Researcher: A tryptophan on a helix of the target, a ketopantoate reductase family protein from Pseudoalteromonas, offers a broad aromatic face to our 74-residue minibinder.

The target sequence is MQTHFPQCAIHENIQLLRWQKLLVNVAINPISARENVDNGVLRQPFFASEILGLLNEAVWIANQNGVTISLSDALELAYQVMQQTAQNRSSMRQDIHLKRETEIDAICGFICRQAQQKGKQTPFNARLLTQIQKKSA

The starting binder is MRLRRRDREAYREFLRWVREAARQLAEIIDDDDDDGDGGFGRFYSKEELIEAKRILVKLLLKQFKEDLEEEERQ

How does the binder sit against that tryptophan?

Modeller: Its loop residues Phe43 and Tyr44 lie against it, at target position 60. The binder's first helix covers the target's Pro45 and Ser49, and its second runs past the target's Leu71, Glu76 and Tyr79. All structures and outcomes here are computed, and none is confirmed by experiment. Each variant is compared with the parent sequence, meaning the best design so far.

Researcher: Ala52, in the binder's second helix, rests against target Leu71. What does p.Ala52Leu do?

Modeller: The variant is predicted to bind worse. It has no reliable placement on the target, so its contacts are unknown. Leucine may need more room than this spot offers.

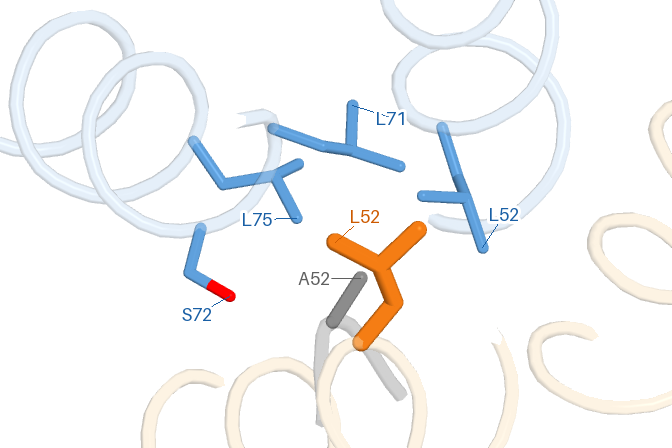
The edit p.Ala52Leu, laid onto the earlier pose near target Leu52, Leu71, Ser72 and Leu75, with the old side chain gray, the new one orange and target residues blue. The close-ups each come from a single predicted structure, whose polar contacts are dashed; the text goes by what most predictions agree on, which may be fewer bonds.

Researcher: What about p.Trp17Glu in the first helix, where the tryptophan touches target Pro45 and Phe46?

Modeller: Predicted affinity increases, and this becomes the parent sequence. Glu17 touches only Pro45, but the binder's Phe40 now meets target Leu52 and Gly53 and makes a backbone hydrogen bond to target Asn56. Removing the bulky ring may let the binder settle differently.

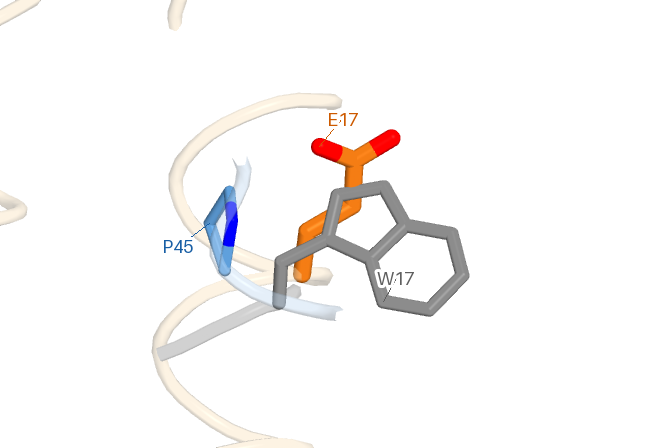
The edit p.Trp17Glu beside target Pro45, with the old binder laid onto the new pose.

Researcher: That loop residue, Phe40, also contacts target Phe124. How does p.Phe40Tyr fare?

Modeller: It is expected to reduce affinity. Tyr40 hydrogen-bonds to the target's Asn56 and touches its Pro123 and Phe124, but leaves its Leu52 and Gly53. The added hydroxyl probably makes the ring harder to accommodate.

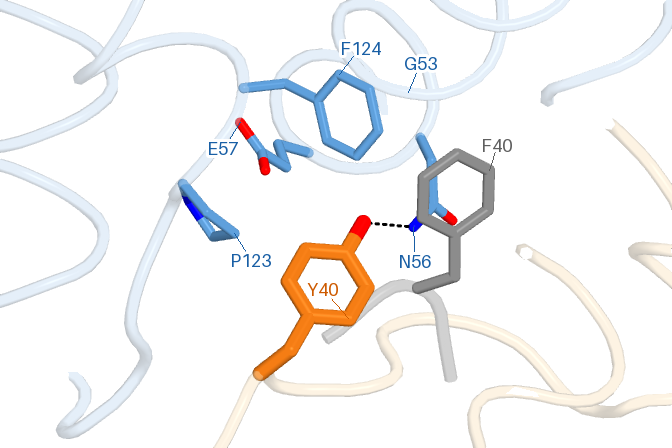
The edit p.Phe40Tyr near target Asn56, Pro123 and Phe124, with the old binder laid onto the new pose.

Researcher: Glu66, in the binder's second helix, grazes target Gln83. And with p.Glu66Asp?

Modeller: Predicted affinity is essentially unchanged. The shorter aspartate makes no lasting contact, which suggests that the original one matters little.

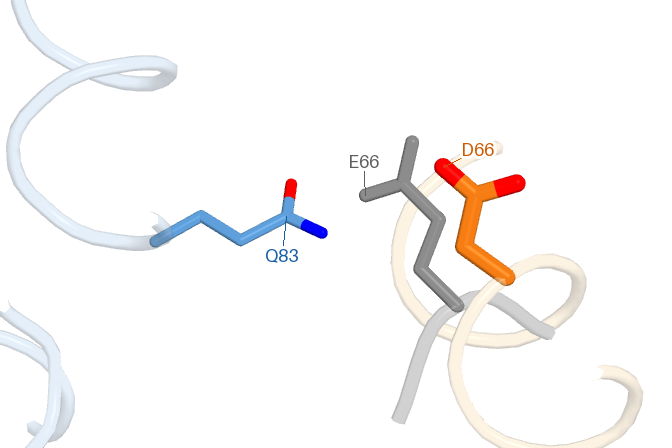
The edit p.Glu66Asp beside target Gln83.

Researcher: On the same helix, Leu56 sits against target Ala48 and Tyr79. What happens with p.Leu56Tyr?

Modeller: This variant is predicted to bind far worse. Tyr56 keeps those neighbours and adds target Ile51, Leu52 and Leu75. However, binder Tyr44 loses target Leu71, binder Leu59 loses target Leu75, and binder Gln63 loses its hydrogen bond to the backbone of target Arg43. The ring seems to wedge into a leucine-sized space at the expense of the surrounding fit.

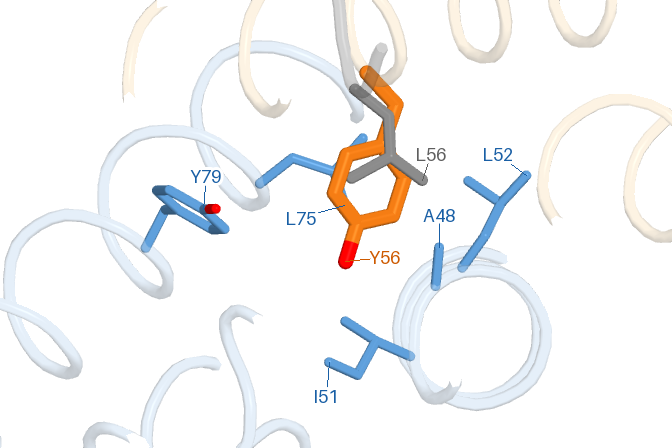
The edit p.Leu56Tyr among target Ala48, Ile51, Leu52, Leu75 and Tyr79.

Researcher: The binder's Glu17 touches target Pro45. What does p.Glu17Ser change?

Modeller: Predicted affinity stays about level, and serine still touches the proline. The earlier gain therefore probably comes from removing tryptophan rather than adding a negative charge.

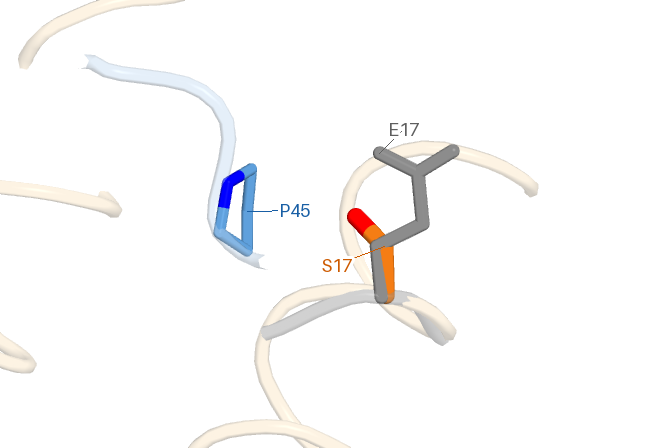
The edit p.Glu17Ser beside target Pro45.

Researcher: Leu60, in the binder's second helix, contacts target Pro45 and Tyr79. How about p.Leu60Val?

Modeller: It is predicted to bind about as well as the parent sequence. Valine reaches the same neighbours, with a few contacts gained and lost elsewhere, so leucine's full length appears unnecessary.

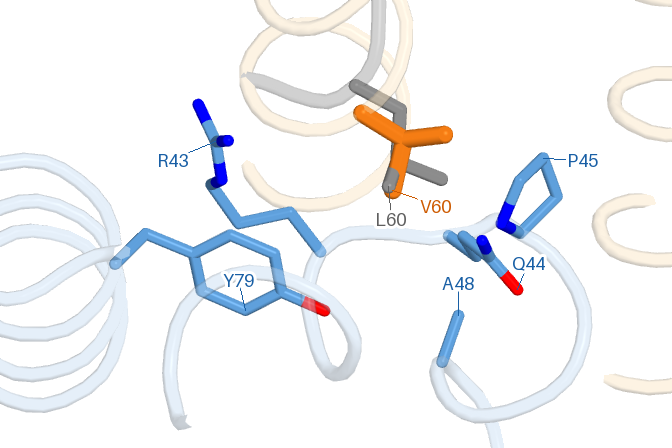
The edit p.Leu60Val near target Arg43, Pro45 and Tyr79.

Researcher: In the loop, Tyr44 lies against target Asn56, Trp60 and Leu71, and hydrogen-bonds to the Trp60 backbone. What follows from p.Tyr44Ile?

Modeller: Predicted affinity decreases. Ile44 retains only Leu71, and binder Phe40 loses its hold on target Leu52 and Asn56. Isoleucine has neither a flat ring nor a hydroxyl, so it probably cannot anchor the loop as tyrosine does.

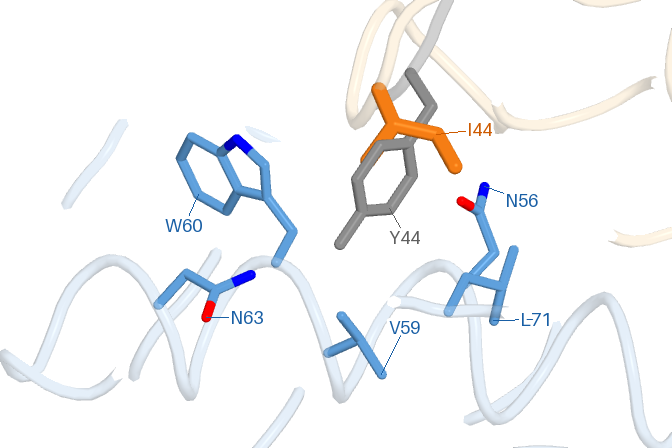
The edit p.Tyr44Ile near target Asn56, Trp60 and Leu71.

Researcher: Back at the binder's Leu60, beside target Pro45 and Tyr79, what does p.Leu60Ser do?

Modeller: It is expected to reduce affinity sharply. The variant has no dependable pose from which to read contacts. Serine may be too small to fill the space beside the proline.

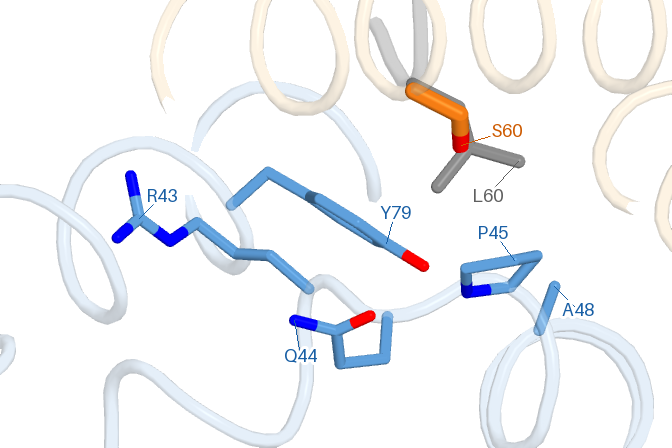
The edit p.Leu60Ser near target Arg43, Pro45 and Tyr79.

Researcher: Val18, in the first helix, also leans on target Pro45. And p.Val18Tyr?

Modeller: Predicted affinity decreases steeply. Tyr18 only brushes the proline, and binder Gln63 loses its hydrogen bond to the backbone of target Arg43. The ring is probably too large to sit where valine does.

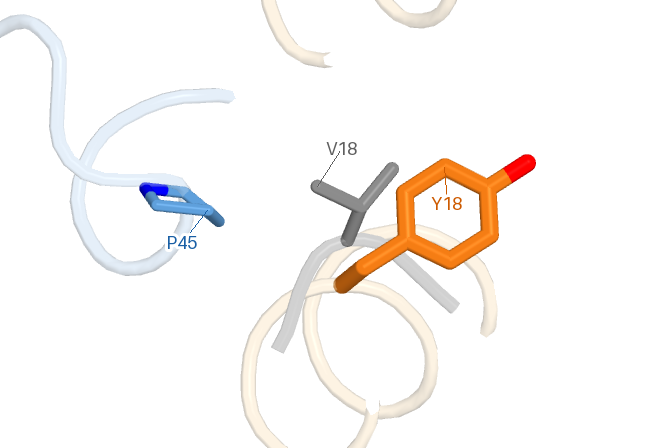
The edit p.Val18Tyr beside target Pro45.

Researcher: Take p.Phe40Leu. The phenylalanine contacts target Leu52, Gly53 and Phe124, and its backbone bonds to target Asn56.

Modeller: The variant is predicted to bind better and is carried forward as the parent sequence. Leu40 only skims Phe124, so contacts do not explain the gain. Given the tyrosine result, a smaller, nonaromatic side chain may suit this loop position.

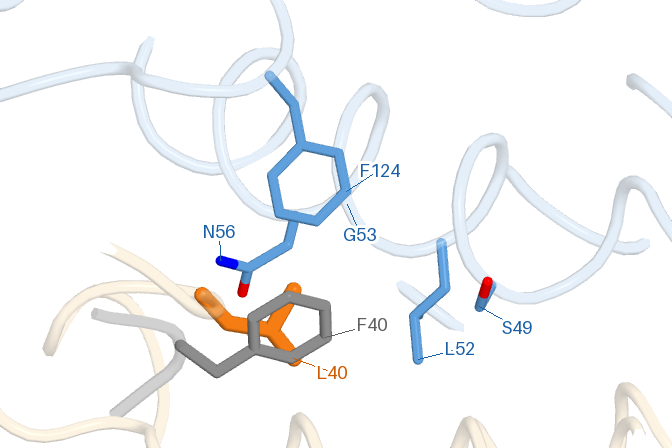
The edit p.Phe40Leu near target Leu52, Gly53, Asn56 and Phe124.

Researcher: In this parent sequence, Leu60 rests on target Pro45. How does p.Leu60Asn compare?

Modeller: There is no real change in predicted affinity. Asn60 keeps the proline contact and hydrogen-bonds to the backbone of target Arg43. Since valine and asparagine are both tolerated and serine is not, sufficient size seems to matter more than being nonpolar.

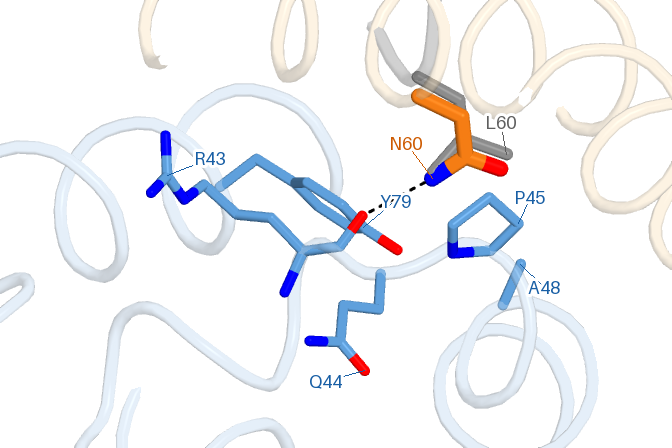
The edit p.Leu60Asn near target Arg43, Pro45 and Tyr79.

Researcher: The binder's Glu48 makes glancing contact with target Leu71. What about p.Glu48Asp?

Modeller: It is expected to leave affinity much the same. Aspartate keeps the charge but has no consistent contact, so the position looks peripheral.

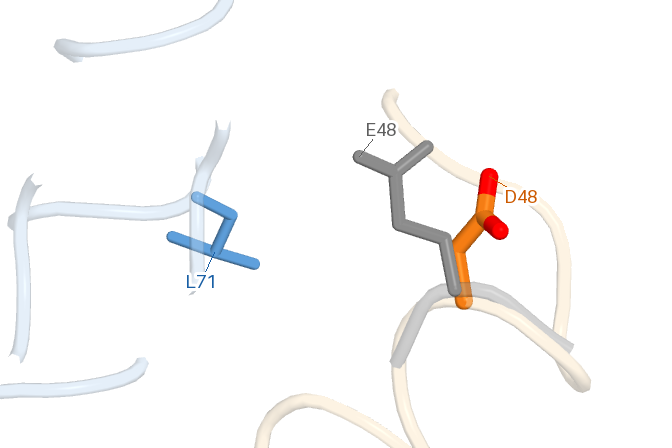
The edit p.Glu48Asp beside target Leu71.

Researcher: Gly39, in the binder's loop, just reaches target Pro123. What is the effect of p.Gly39Pro?

Modeller: The edit is expected to enhance affinity, and it joins the parent sequence. Pro39 lightly touches target Pro123 and Phe124, while binder Tyr44 loses a hydrogen bond to target Asn63. Those contacts hardly account for a gain. Proline restricts the backbone, so it may steady this glycine-rich loop in a useful shape.

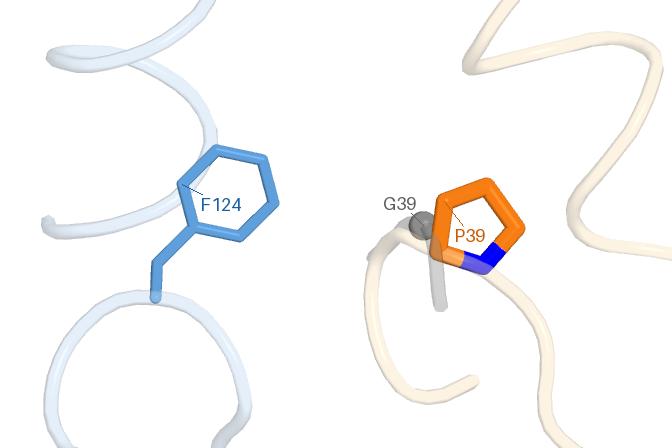
The edit p.Gly39Pro beside target Phe124.

Researcher: The binder's Val18 still sits against target Pro45. How does p.Val18Ile do?

Modeller: The variant is predicted to bind worse. Ile18 keeps the proline contact, but the binder's Ile55, Leu59 and Leu60 lose the target's Ser72, Leu75 and Tyr79, respectively. As with tyrosine, extra bulk here seems to disturb the seating of the second helix.

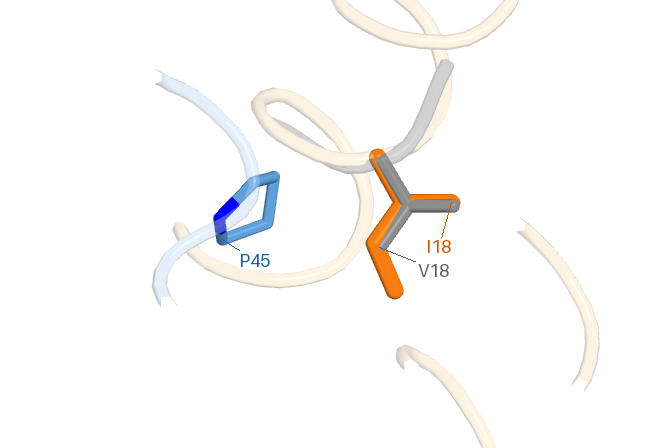
The edit p.Val18Ile beside target Pro45.

Researcher: The binder's Leu56 now contacts target Ala48, Leu75 and Tyr79. What happens with p.Leu56Ala?

Modeller: Predicted affinity decreases greatly. Ala56 has no stable target contact, and the loop loses contacts with target Leu71, Thr122 and Phe124, although new hydrogen bonds appear elsewhere. Alanine probably leaves empty a hydrophobic pocket that tyrosine overfills.

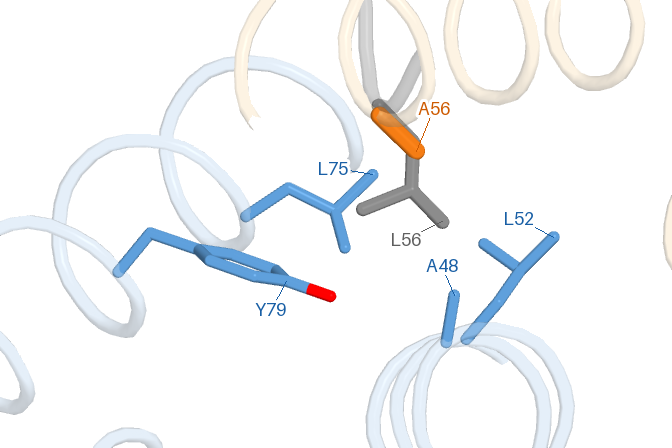
The edit p.Leu56Ala among target Ala48, Leu52, Leu75 and Tyr79.

Researcher: Ala21, in the first helix, is another neighbour of target Pro45. And p.Ala21Thr?

Modeller: It is expected to reduce affinity. Thr21 keeps the contact and adds a hydrogen bond to the proline's backbone, but binder Leu25 loses target Ala48, binder Phe43 loses target Thr122, and binder Leu56 loses target Leu75. The branched side chain may prevent a close approach.

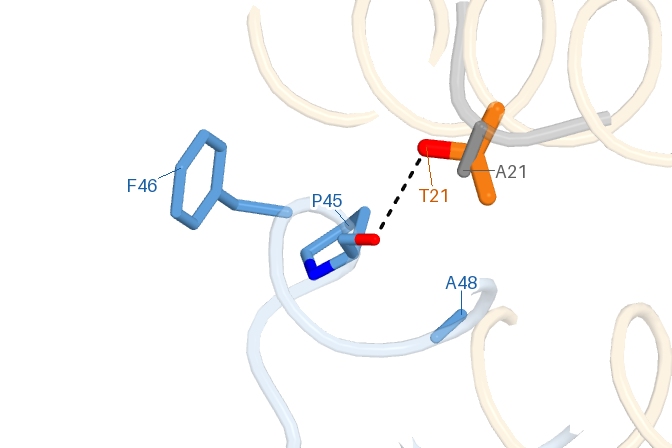
The edit p.Ala21Thr near target Pro45, Phe46 and Ala48.

Researcher: The backbone of the binder's Gly41 hydrogen-bonds to target Lys120. What does p.Gly41Ser do?

Modeller: The two are predicted to bind similarly. Ser41 makes no regular target contact, but binder Arg42 gains a hydrogen bond to the backbone of target Gln121, and binder Leu40 trades target Phe124 for target Leu52. The loop appears to find an equivalent arrangement.

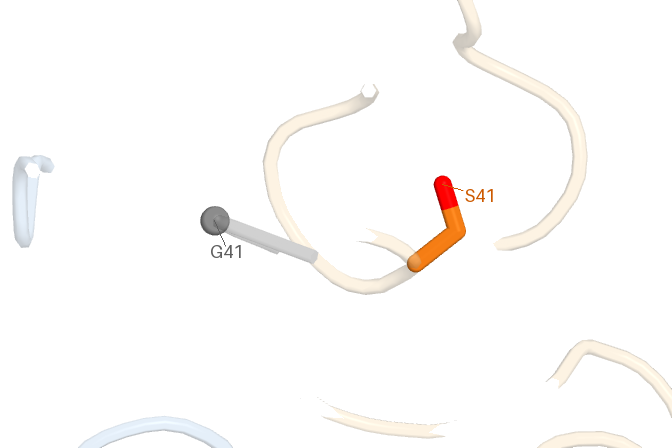
The edit p.Gly41Ser, with the old binder laid onto the new pose.

Researcher: And p.Gly41Trp, replacing that same glycine bonded to target Lys120?

Modeller: Predicted affinity decreases. Trp41 finds no lasting partner, and binder Leu40 loses both target Phe124 and its backbone bond to target Asn56. Serine also gives up the Lys120 bond without a penalty, so the likelier cause is the large ring distorting the loop.

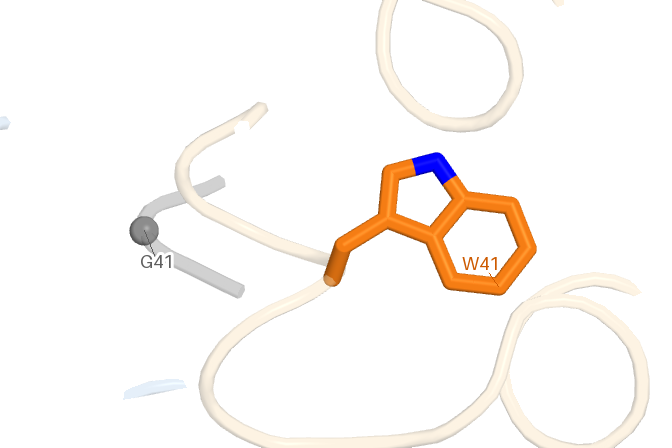
The edit p.Gly41Trp, with the old binder laid onto the new pose.

Researcher: Which design comes out best overall?

Modeller: The one carrying p.Trp17Glu, p.Gly39Pro and p.Phe40Leu. It is predicted to bind far better than the starting binder, with a confidently modelled interface. In that complex, its Leu40 contacts target Asn56 and Phe124 and makes the backbone hydrogen bond to Asn56.

Its sequence is MRLRRRDREAYREFLREVREAARQLAEIIDDDDDDGDGPLGRFYSKEELIEAKRILVKLLLKQFKEDLEEEERQ

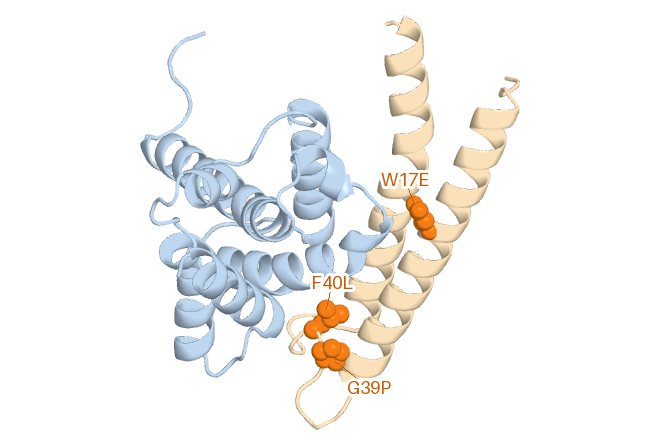
The whole final complex, with the target pale blue, the binder pale orange and the side chains that differ from the start as orange spheres.

Researcher: So what does this target want from a binder?

Modeller: Around target Pro45, the predictions favor compact side chains on the binder's first helix: valine at 18, alanine at 21, and glutamate or serine rather than tryptophan at 17. On the second helix, they favor alanine at 52, leucine at 56 to fill the pocket by target Ala48, Leu75 and Tyr79, and a medium-sized residue at 60. Binder Gln63 and Asp67 engage target Arg43, the latter through a salt bridge, though no variant tests them.

In the binder's loop, the predictions favor proline at 39, leucine at 40, a small residue at 41, and tyrosine at 44, which joins the untested Phe43 against target Trp60. They weigh against aromatic rings at binder positions 18, 40, 41 and 56, against shrinking 56 to alanine or 60 to serine, and against gaining a local contact at the cost of the wider fit.